User: The target is an Fe-S cluster formation protein from Cytophaga, possibly a single domain of it, and the binder is a nanobody of 119 residues.

Target sequence: MPAFHQSILPLSITQLALNQIAFIKATKNIPEGYGLRVGVRGSGCSGTSFVLGFDQKKDGDNEYLVEGLPVYIEKKHVLYVAGVELDYEDSEEVTGFIFNTDAPA

Starting nanobody: EVQLVESGGGLVQPGGSLRLSCAASGRTSRILVIGWFRQAPGQEREFVALIENIDGSTDYSDSAKGRFTISRDNAKNTVYLQMNSLKPEDTGVYFCAALANVGGIRRYWGQGTQVTVSS

The two are predicted to dock like this:
Amino acid sequence: MPAFHQSILPLSITQLALNQIAFIKATKNIPEGYGLRVGVRGSGCSGTSFVLGFDQKKDGDNEYLVEGLPVYIEKKHVLYVAGVELDYEDSEEVTGFIFNTDAPA
Amino acid sequence: EVQLVESGGGLVQPGGSLRLSCAASGRTSRILVIGWFRQAPGQEREFVALIENIDGSTDYSDSAKGRFTISRDNAKNTVYLQMNSLKPEDTGVYFCAALANVGGIRRYWGQGTQVTVSS
Repeated sequence: MPAFHQSILPLSITQLALNQIAFIKATKNIPEGYGLRVGVRGSGCSGTSFVLGFDQKKDGDNEYLVEGLPVYIEKKHVLYVAGVELDYEDSEEVTGFIFNTDAPA
Repeated sequence: EVQLVESGGGLVQPGGSLRLSCAASGRTSRILVIGWFRQAPGQEREFVALIENIDGSTDYSDSAKGRFTISRDNAKNTVYLQMNSLKPEDTGVYFCAALANVGGIRRYWGQGTQVTVSS
């Protein structure tokens, strides 16, 4: 067979976000074989909400590998998340994962 | 760089059909996914359908399933959206979108084509 065709992650994940995901995976009892699910939950005029979780691969998912971490994105969500940045913030005002939809300044 | 140009929009009666085209040009070999979104006035763009270049697999929104079909003509670098059984709620500007690896992952939009479903 020819060389593997590698799937390309449609969003960027910062190193801060990857570090926090790895920390959570290592310190919570996340089952072996689970990866990061990145998706959307839409609600009309108020727009689409991004969601994260740990999950198994399901039918309809694309699978990606990011520094050893499996990432699952439903095919129908791919163009929603395209070009988005997943970051992590730990400031006085905000702690948690952040989805940035604008290009960096 | 990738350019996308939509065509095929127009006025159609409820129950009618339209076929939209999205012609891609530029670094088309770098395109990973092409799809369609639509936007009604005062609304955000919503997903309609996509097709992945690697294996031709497709996915659809709940509102499109059973009525719309996305397809691809690789020789023409063109993606089609066949829309059947059109309803007034399908009215909006339909945008082609592409995900491409052009030295980084980027999303590209076309200019849109108007679809109006009205008596």

Which part of the target is the site?

Reply: It includes a helical stretch from K75 to V81, the adjoining A82 and G83, and loops around I8 to S12 and G44 to T48. Numbering is sequential along each chain, with no antibody scheme. Every structure and binding effect here is a computer prediction, not a measurement. Each variant is compared with the parent sequence, meaning the best design so far.

User: Rate the nanobody replacement E52->D: does it help, hurt, or stay neutral?

Reply: It is predicted to hurt. This CDR2 replacement keeps the negative charge but shortens the side chain. Neither the starting nanobody nor the variant can be placed reliably on the target, so contacts offer no explanation. E52 stays.

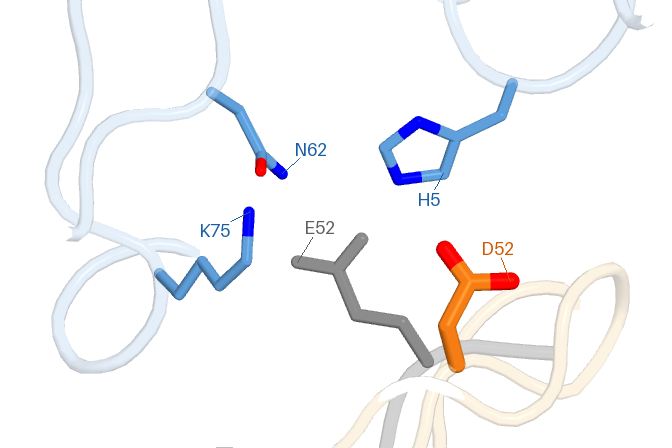
E52->D near target H5, N62 and K75, with the old side chain gray, the new one orange and target residues blue. Throughout, dashed lines are the polar contacts of just the one model drawn; the discussion ignores those that don't recur across predictions.

User: Can you tell me whether L99->F improves or worsens binding?

Reply: It improves predicted binding. With leucine at this CDR3 position the binding arrangement is uncertain, whereas F99 settles against target P10, V78 and A82. The broad aromatic ring plausibly spans these nonpolar residues better. This variant becomes the parent sequence.

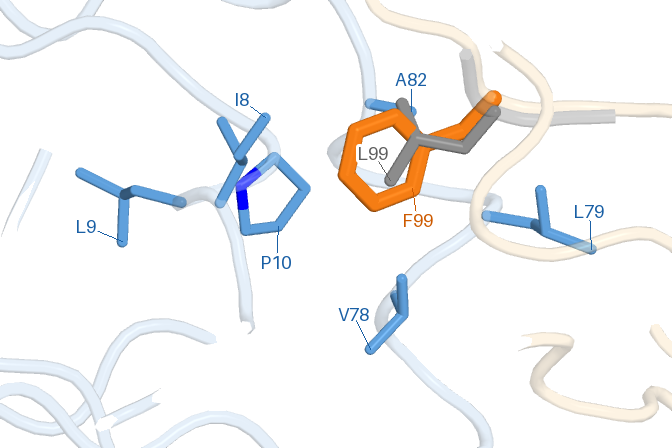
L99->F with target I8, L9, P10, V78, L79 and A82.

User: Is the S57->D variant predicted to strengthen or weaken binding?

Reply: Neither; predicted binding stays about the same. In CDR2, S57 hydrogen-bonds to target K75, and aspartate forms a salt bridge there instead. Trading one polar interaction for another may gain little, since charged groups must give up water to pair. S57 stays.

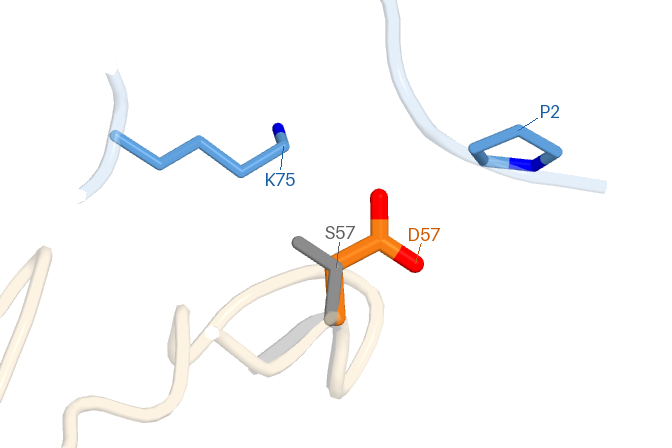
S57->D with target P2 and K75.

User: Say what I105->P does to the interaction.

Reply: It tightens the modelled interaction greatly. In CDR3, I105 lies against target I8 and P10, while proline sits against P10 and L11. Nanobody Q43 also gains a hydrogen bond to the backbone of target C45, though F99 loses touch with target V78. Proline restricts its own backbone, so it may hold the loop in a shape that fits. The parent sequence now carries F99 and P105.

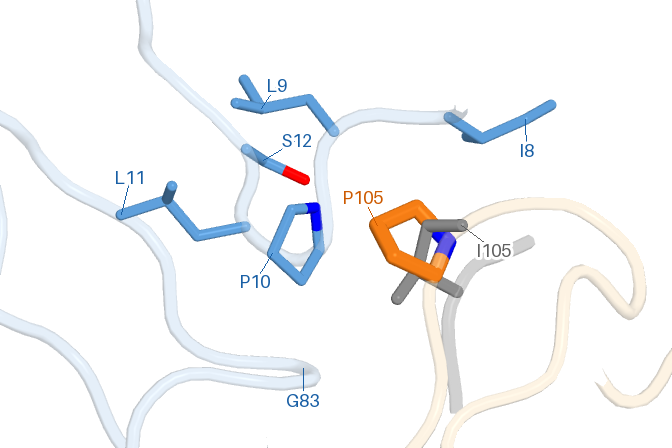
I105->P with target I8 through S12 and G83.

User: Judge the R106->K variant: does binding drop?

Reply: No, it is predicted to hold steady. Both side chains are long and positive, and either only grazes target G83 from this CDR3 position. The hydrogen bonds from nanobody Q43 to target C45 and from nanobody S57 to target K75 disappear, apparently at little cost. R106 is kept.

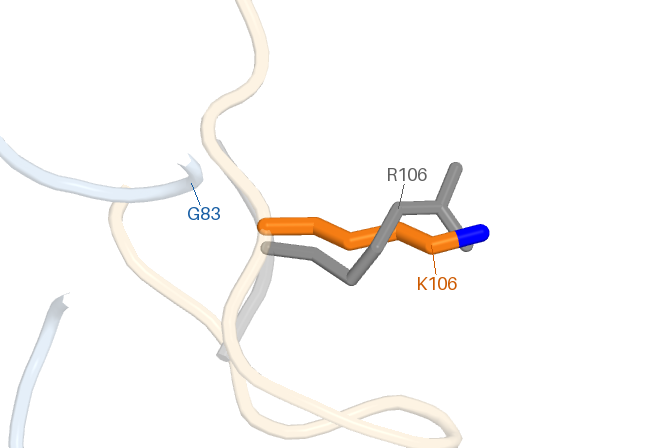
R106->K beside target G83.

User: A basic question: what does D59->T do to affinity?

Reply: It leaves predicted affinity about where it is. Both residues rest against target K75 and K76 from CDR2, so the negative charge seems dispensable despite the neighboring lysines. The nanobody's Q43 and S57 hydrogen bonds drop out here too, and the parent sequence is unchanged.

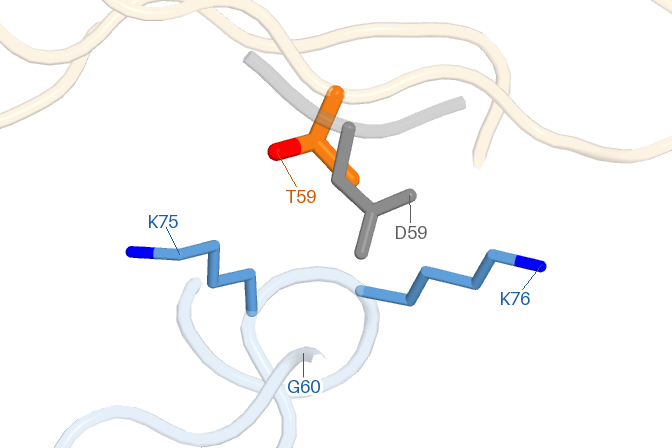
D59->T with target G60, K75 and K76.

User: Rate R106->Y: helpful, harmful, or neutral?

Reply: Very harmful, by prediction. Arginine's light touch on target G83 gives way to no stable contact. The nanobody loses its Q43 and S57 hydrogen bonds, plus a salt bridge from its framework D62 to target K76. Since lysine is tolerated, positive charge or flexibility may matter here more than direct contact. R106 stays.

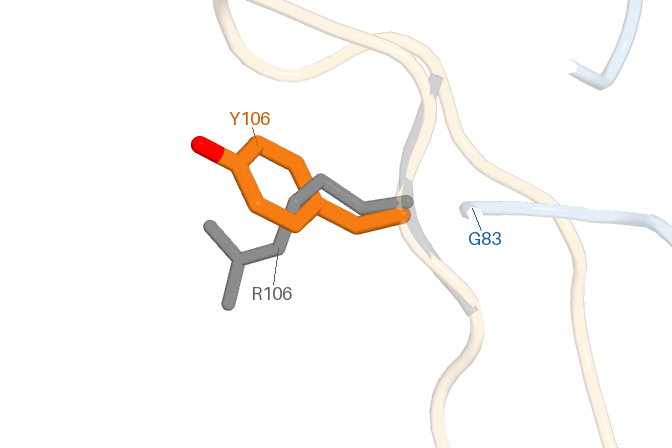
R106->Y beside target G83.

User: Does N101->S improve or worsen binding?

Reply: Neither; it looks neutral in the prediction. Asparagine and serine both lean on target I8 from CDR3, suggesting that the amide is not needed. The nanobody's S57 hydrogen bond is lost, and the replacement is not carried forward.

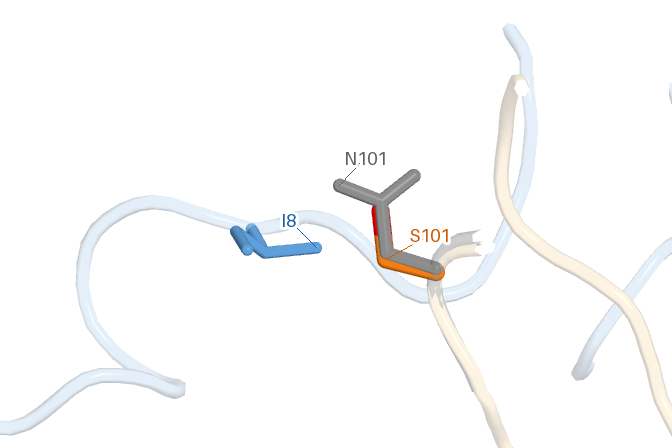
N101->S beside target I8.

User: Is S57->T expected to strengthen or weaken binding?

Reply: Neither; expected binding is much the same. Threonine rests against target K75 without serine's hydrogen bond. Nanobody Q43 loses its bond too, and nanobody L50 parts from target L79. Position 57 seems not to depend on hydrogen bonding, and serine stays.

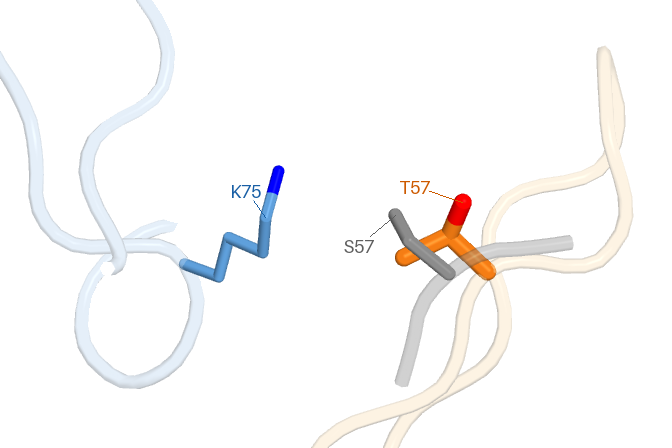
S57->T beside target K75.

User: Say what S57->D does now that the parent sequence has P105.

Reply: Nothing notable; the modelled interaction holds. This time aspartate only brushes target K75, where serine makes a hydrogen bond. The earlier salt bridge thus looks like an unreliable feature, and S57 is again retained.

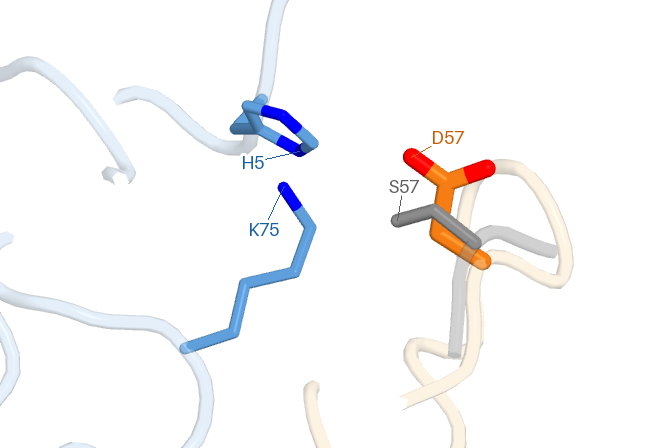
S57->D with target H5 and K75.

User: Judge R107->S: does binding fall?

Reply: Yes, predicted binding falls sharply. From CDR3, R107 hydrogen-bonds to the backbone of target L79 and Y80 and lies against A82. Carbonyls near the end of a helix are good partners for arginine's positive tip. Serine probably cannot reach them, and the variant has no dependable placement on the target. R107 stays.

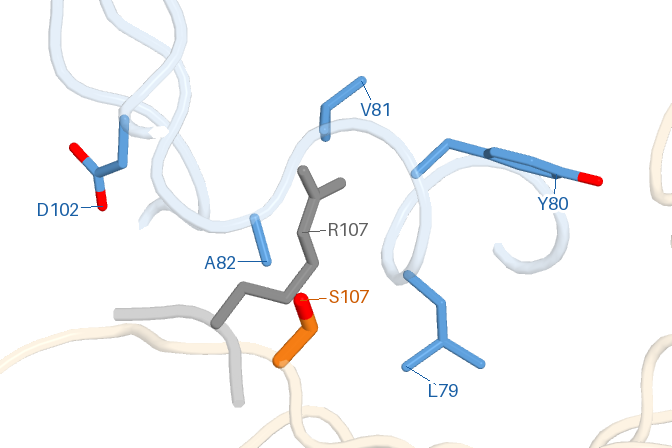
R107->S with target L79 through A82 and D102.

User: What does R106->V do to affinity?

Reply: It greatly reduces predicted affinity, and the model no longer settles on a binding arrangement. Arginine's faint contact with target G83 hardly explains that. Like tyrosine, valine lacks the long, positive side chain shared by arginine and lysine, which may support the loop or attract the target from a distance. R106 is retained.

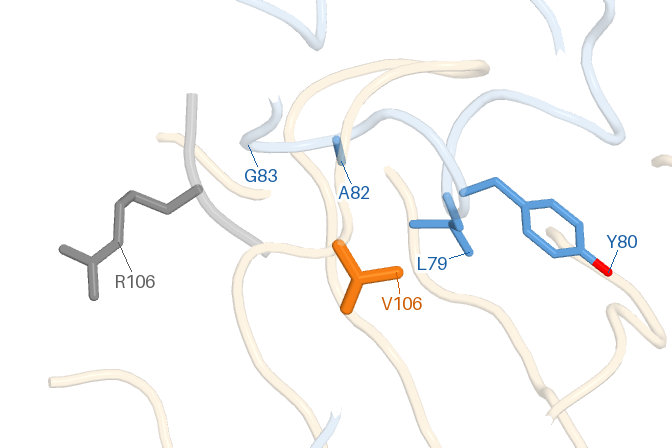
R106->V, laid onto the earlier design's pose, with target L79, Y80, A82 and G83.

User: How would you rate V33->I: helps, hurts, or neutral?

Reply: It hurts predicted binding. In CDR1, V33 nestles against target L79, and isoleucine touches V78 as well. Nanobody E52 gains close contact with target K75, while the S57 hydrogen bond goes. The added contacts don't explain the decline, though the extra bulk might disturb a snug fit. V33 stays.

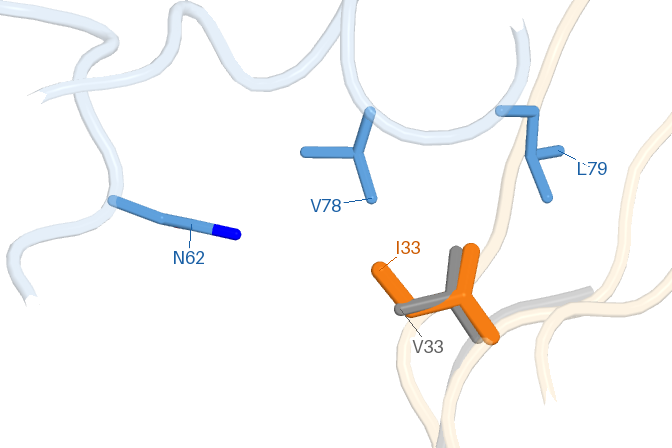
V33->I with target N62, V78 and L79.

User: Can you tell me if P105->D makes binding better or worse?

Reply: Much worse, as predicted. Proline's close fit against target P10 and L11 becomes glancing contact with I8, L9, P10 and G83. The nanobody also loses its Q43 and S57 hydrogen bonds and its L50 contact with target L79. A charge probably suits this nonpolar patch poorly, and proline's backbone restraint is gone. P105 is kept.

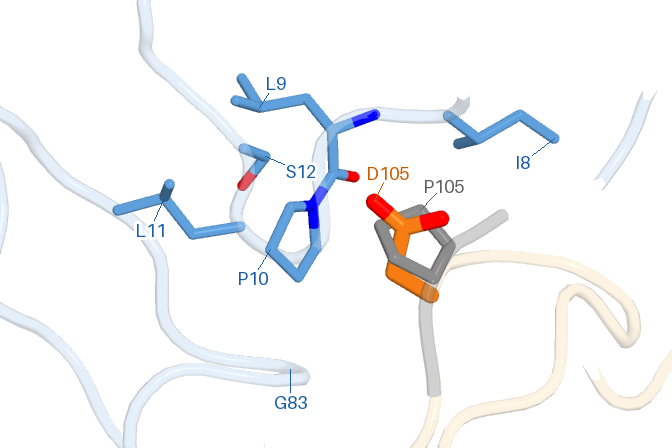
P105->D with target I8 through S12 and G83.

User: Is P105->L predicted to strengthen or weaken binding?

Reply: It is predicted to weaken it greatly. Proline sits against target P10 and L11, but with leucine the nanobody's placement becomes uncertain. Isoleucine, leucine and aspartate all fall far short of proline, which suggests that its ring shape or rigidity matters beyond hydrophobicity. P105 stays.

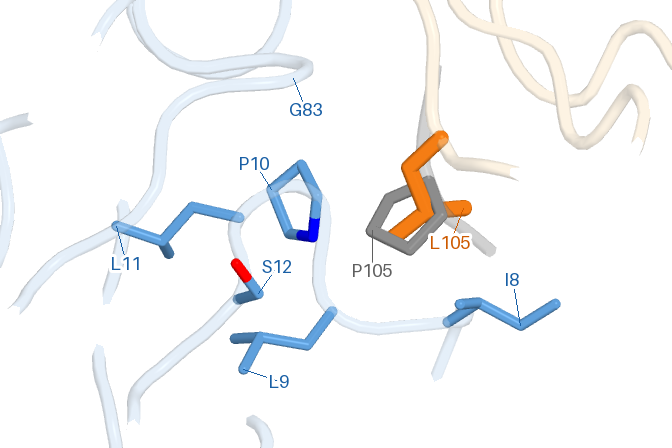
P105->L with target I8 through S12 and G83.

User: Say what N101->I does to the interaction.

Reply: Little; the computed interaction holds. Isoleucine contacts target I8 just as asparagine does. With serine also neutral, this position seems tolerant of polar and nonpolar side chains alike. The parent sequence keeps N101.

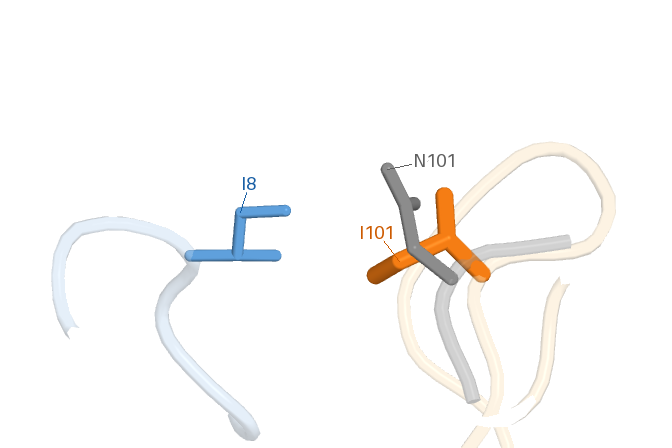
N101->I beside target I8.

User: Judge the R107->N variant: does binding drop?

Reply: Yes, it drops steeply in the prediction, leaving no trustworthy model of the complex. Asparagine can donate hydrogen bonds, but it is short and uncharged. As with serine, it probably cannot replace arginine's hold on the backbone of target L79 and Y80 or its contact with A82. R107 stays.

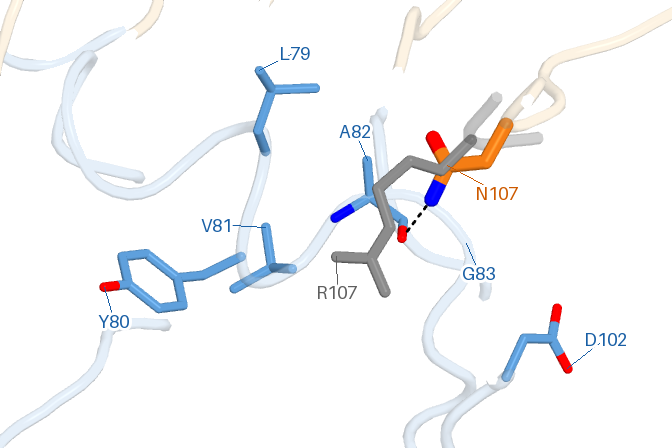
R107->N with target L79 through G83 and D102.

User: What does I54->R do to affinity?

Reply: Predicted affinity is essentially unchanged. In CDR2, I54 just skims target Q6, while arginine hydrogen-bonds to target S7 and the backbone of H5. The nanobody's Q43 and S57 bonds are lost. New bonds at this edge of the site may be little better than bonds to water, and I54 is kept.

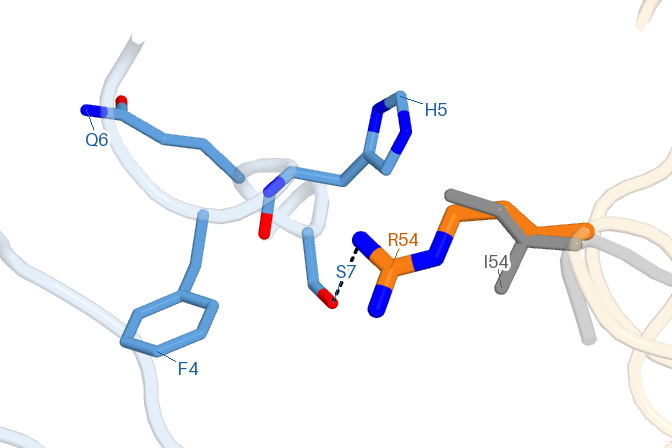
I54->R with target F4, H5, Q6 and S7.

User: Which design is best overall?

Reply: The one carrying L99->F and I105->P. It is predicted to bind far better than the start, with moderate confidence in the modelled interface.

Final nanobody: EVQLVESGGGLVQPGGSLRLSCAASGRTSRILVIGWFRQAPGQEREFVALIENIDGSTDYSDSAKGRFTISRDNAKNTVYLQMNSLKPEDTGVYFCAAFANVGGPRRYWGQGTQVTVSS

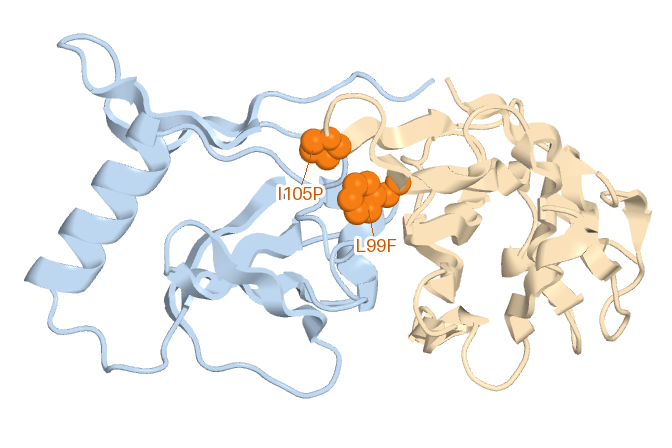
The whole final complex, with the target pale blue, the binder pale orange and side chains that differ from the start as orange spheres.

User: What does this target want from a binder?

Reply: The predictions favor a CDR3 with aromatic F99 against target I8, P10 and A82, rigid P105 against target P10 and L11, and R107 reaching the backbone of target L79 and Y80. They also favor a long, positive side chain at nanobody position 106, although it makes little contact.

Around that core, nanobody V33, F37, F47 and L50 give nonpolar cover to target L79, Y80 or both. Nanobody E52 pairs with target K75 and hydrogen-bonds to target N62, which may explain the preference for glutamate's reach, while nanobody D62 pairs with target K76. Of these supporting positions, only 33 and 52 are tested. Nanobody positions 54, 57, 59 and 101 tolerate the replacements tried, without a clear gain.

The predictions argue against shortening nanobody E52 or R107, enlarging V33, swapping P105 for an aliphatic or acidic residue, and giving up the long, positive side chain at 106.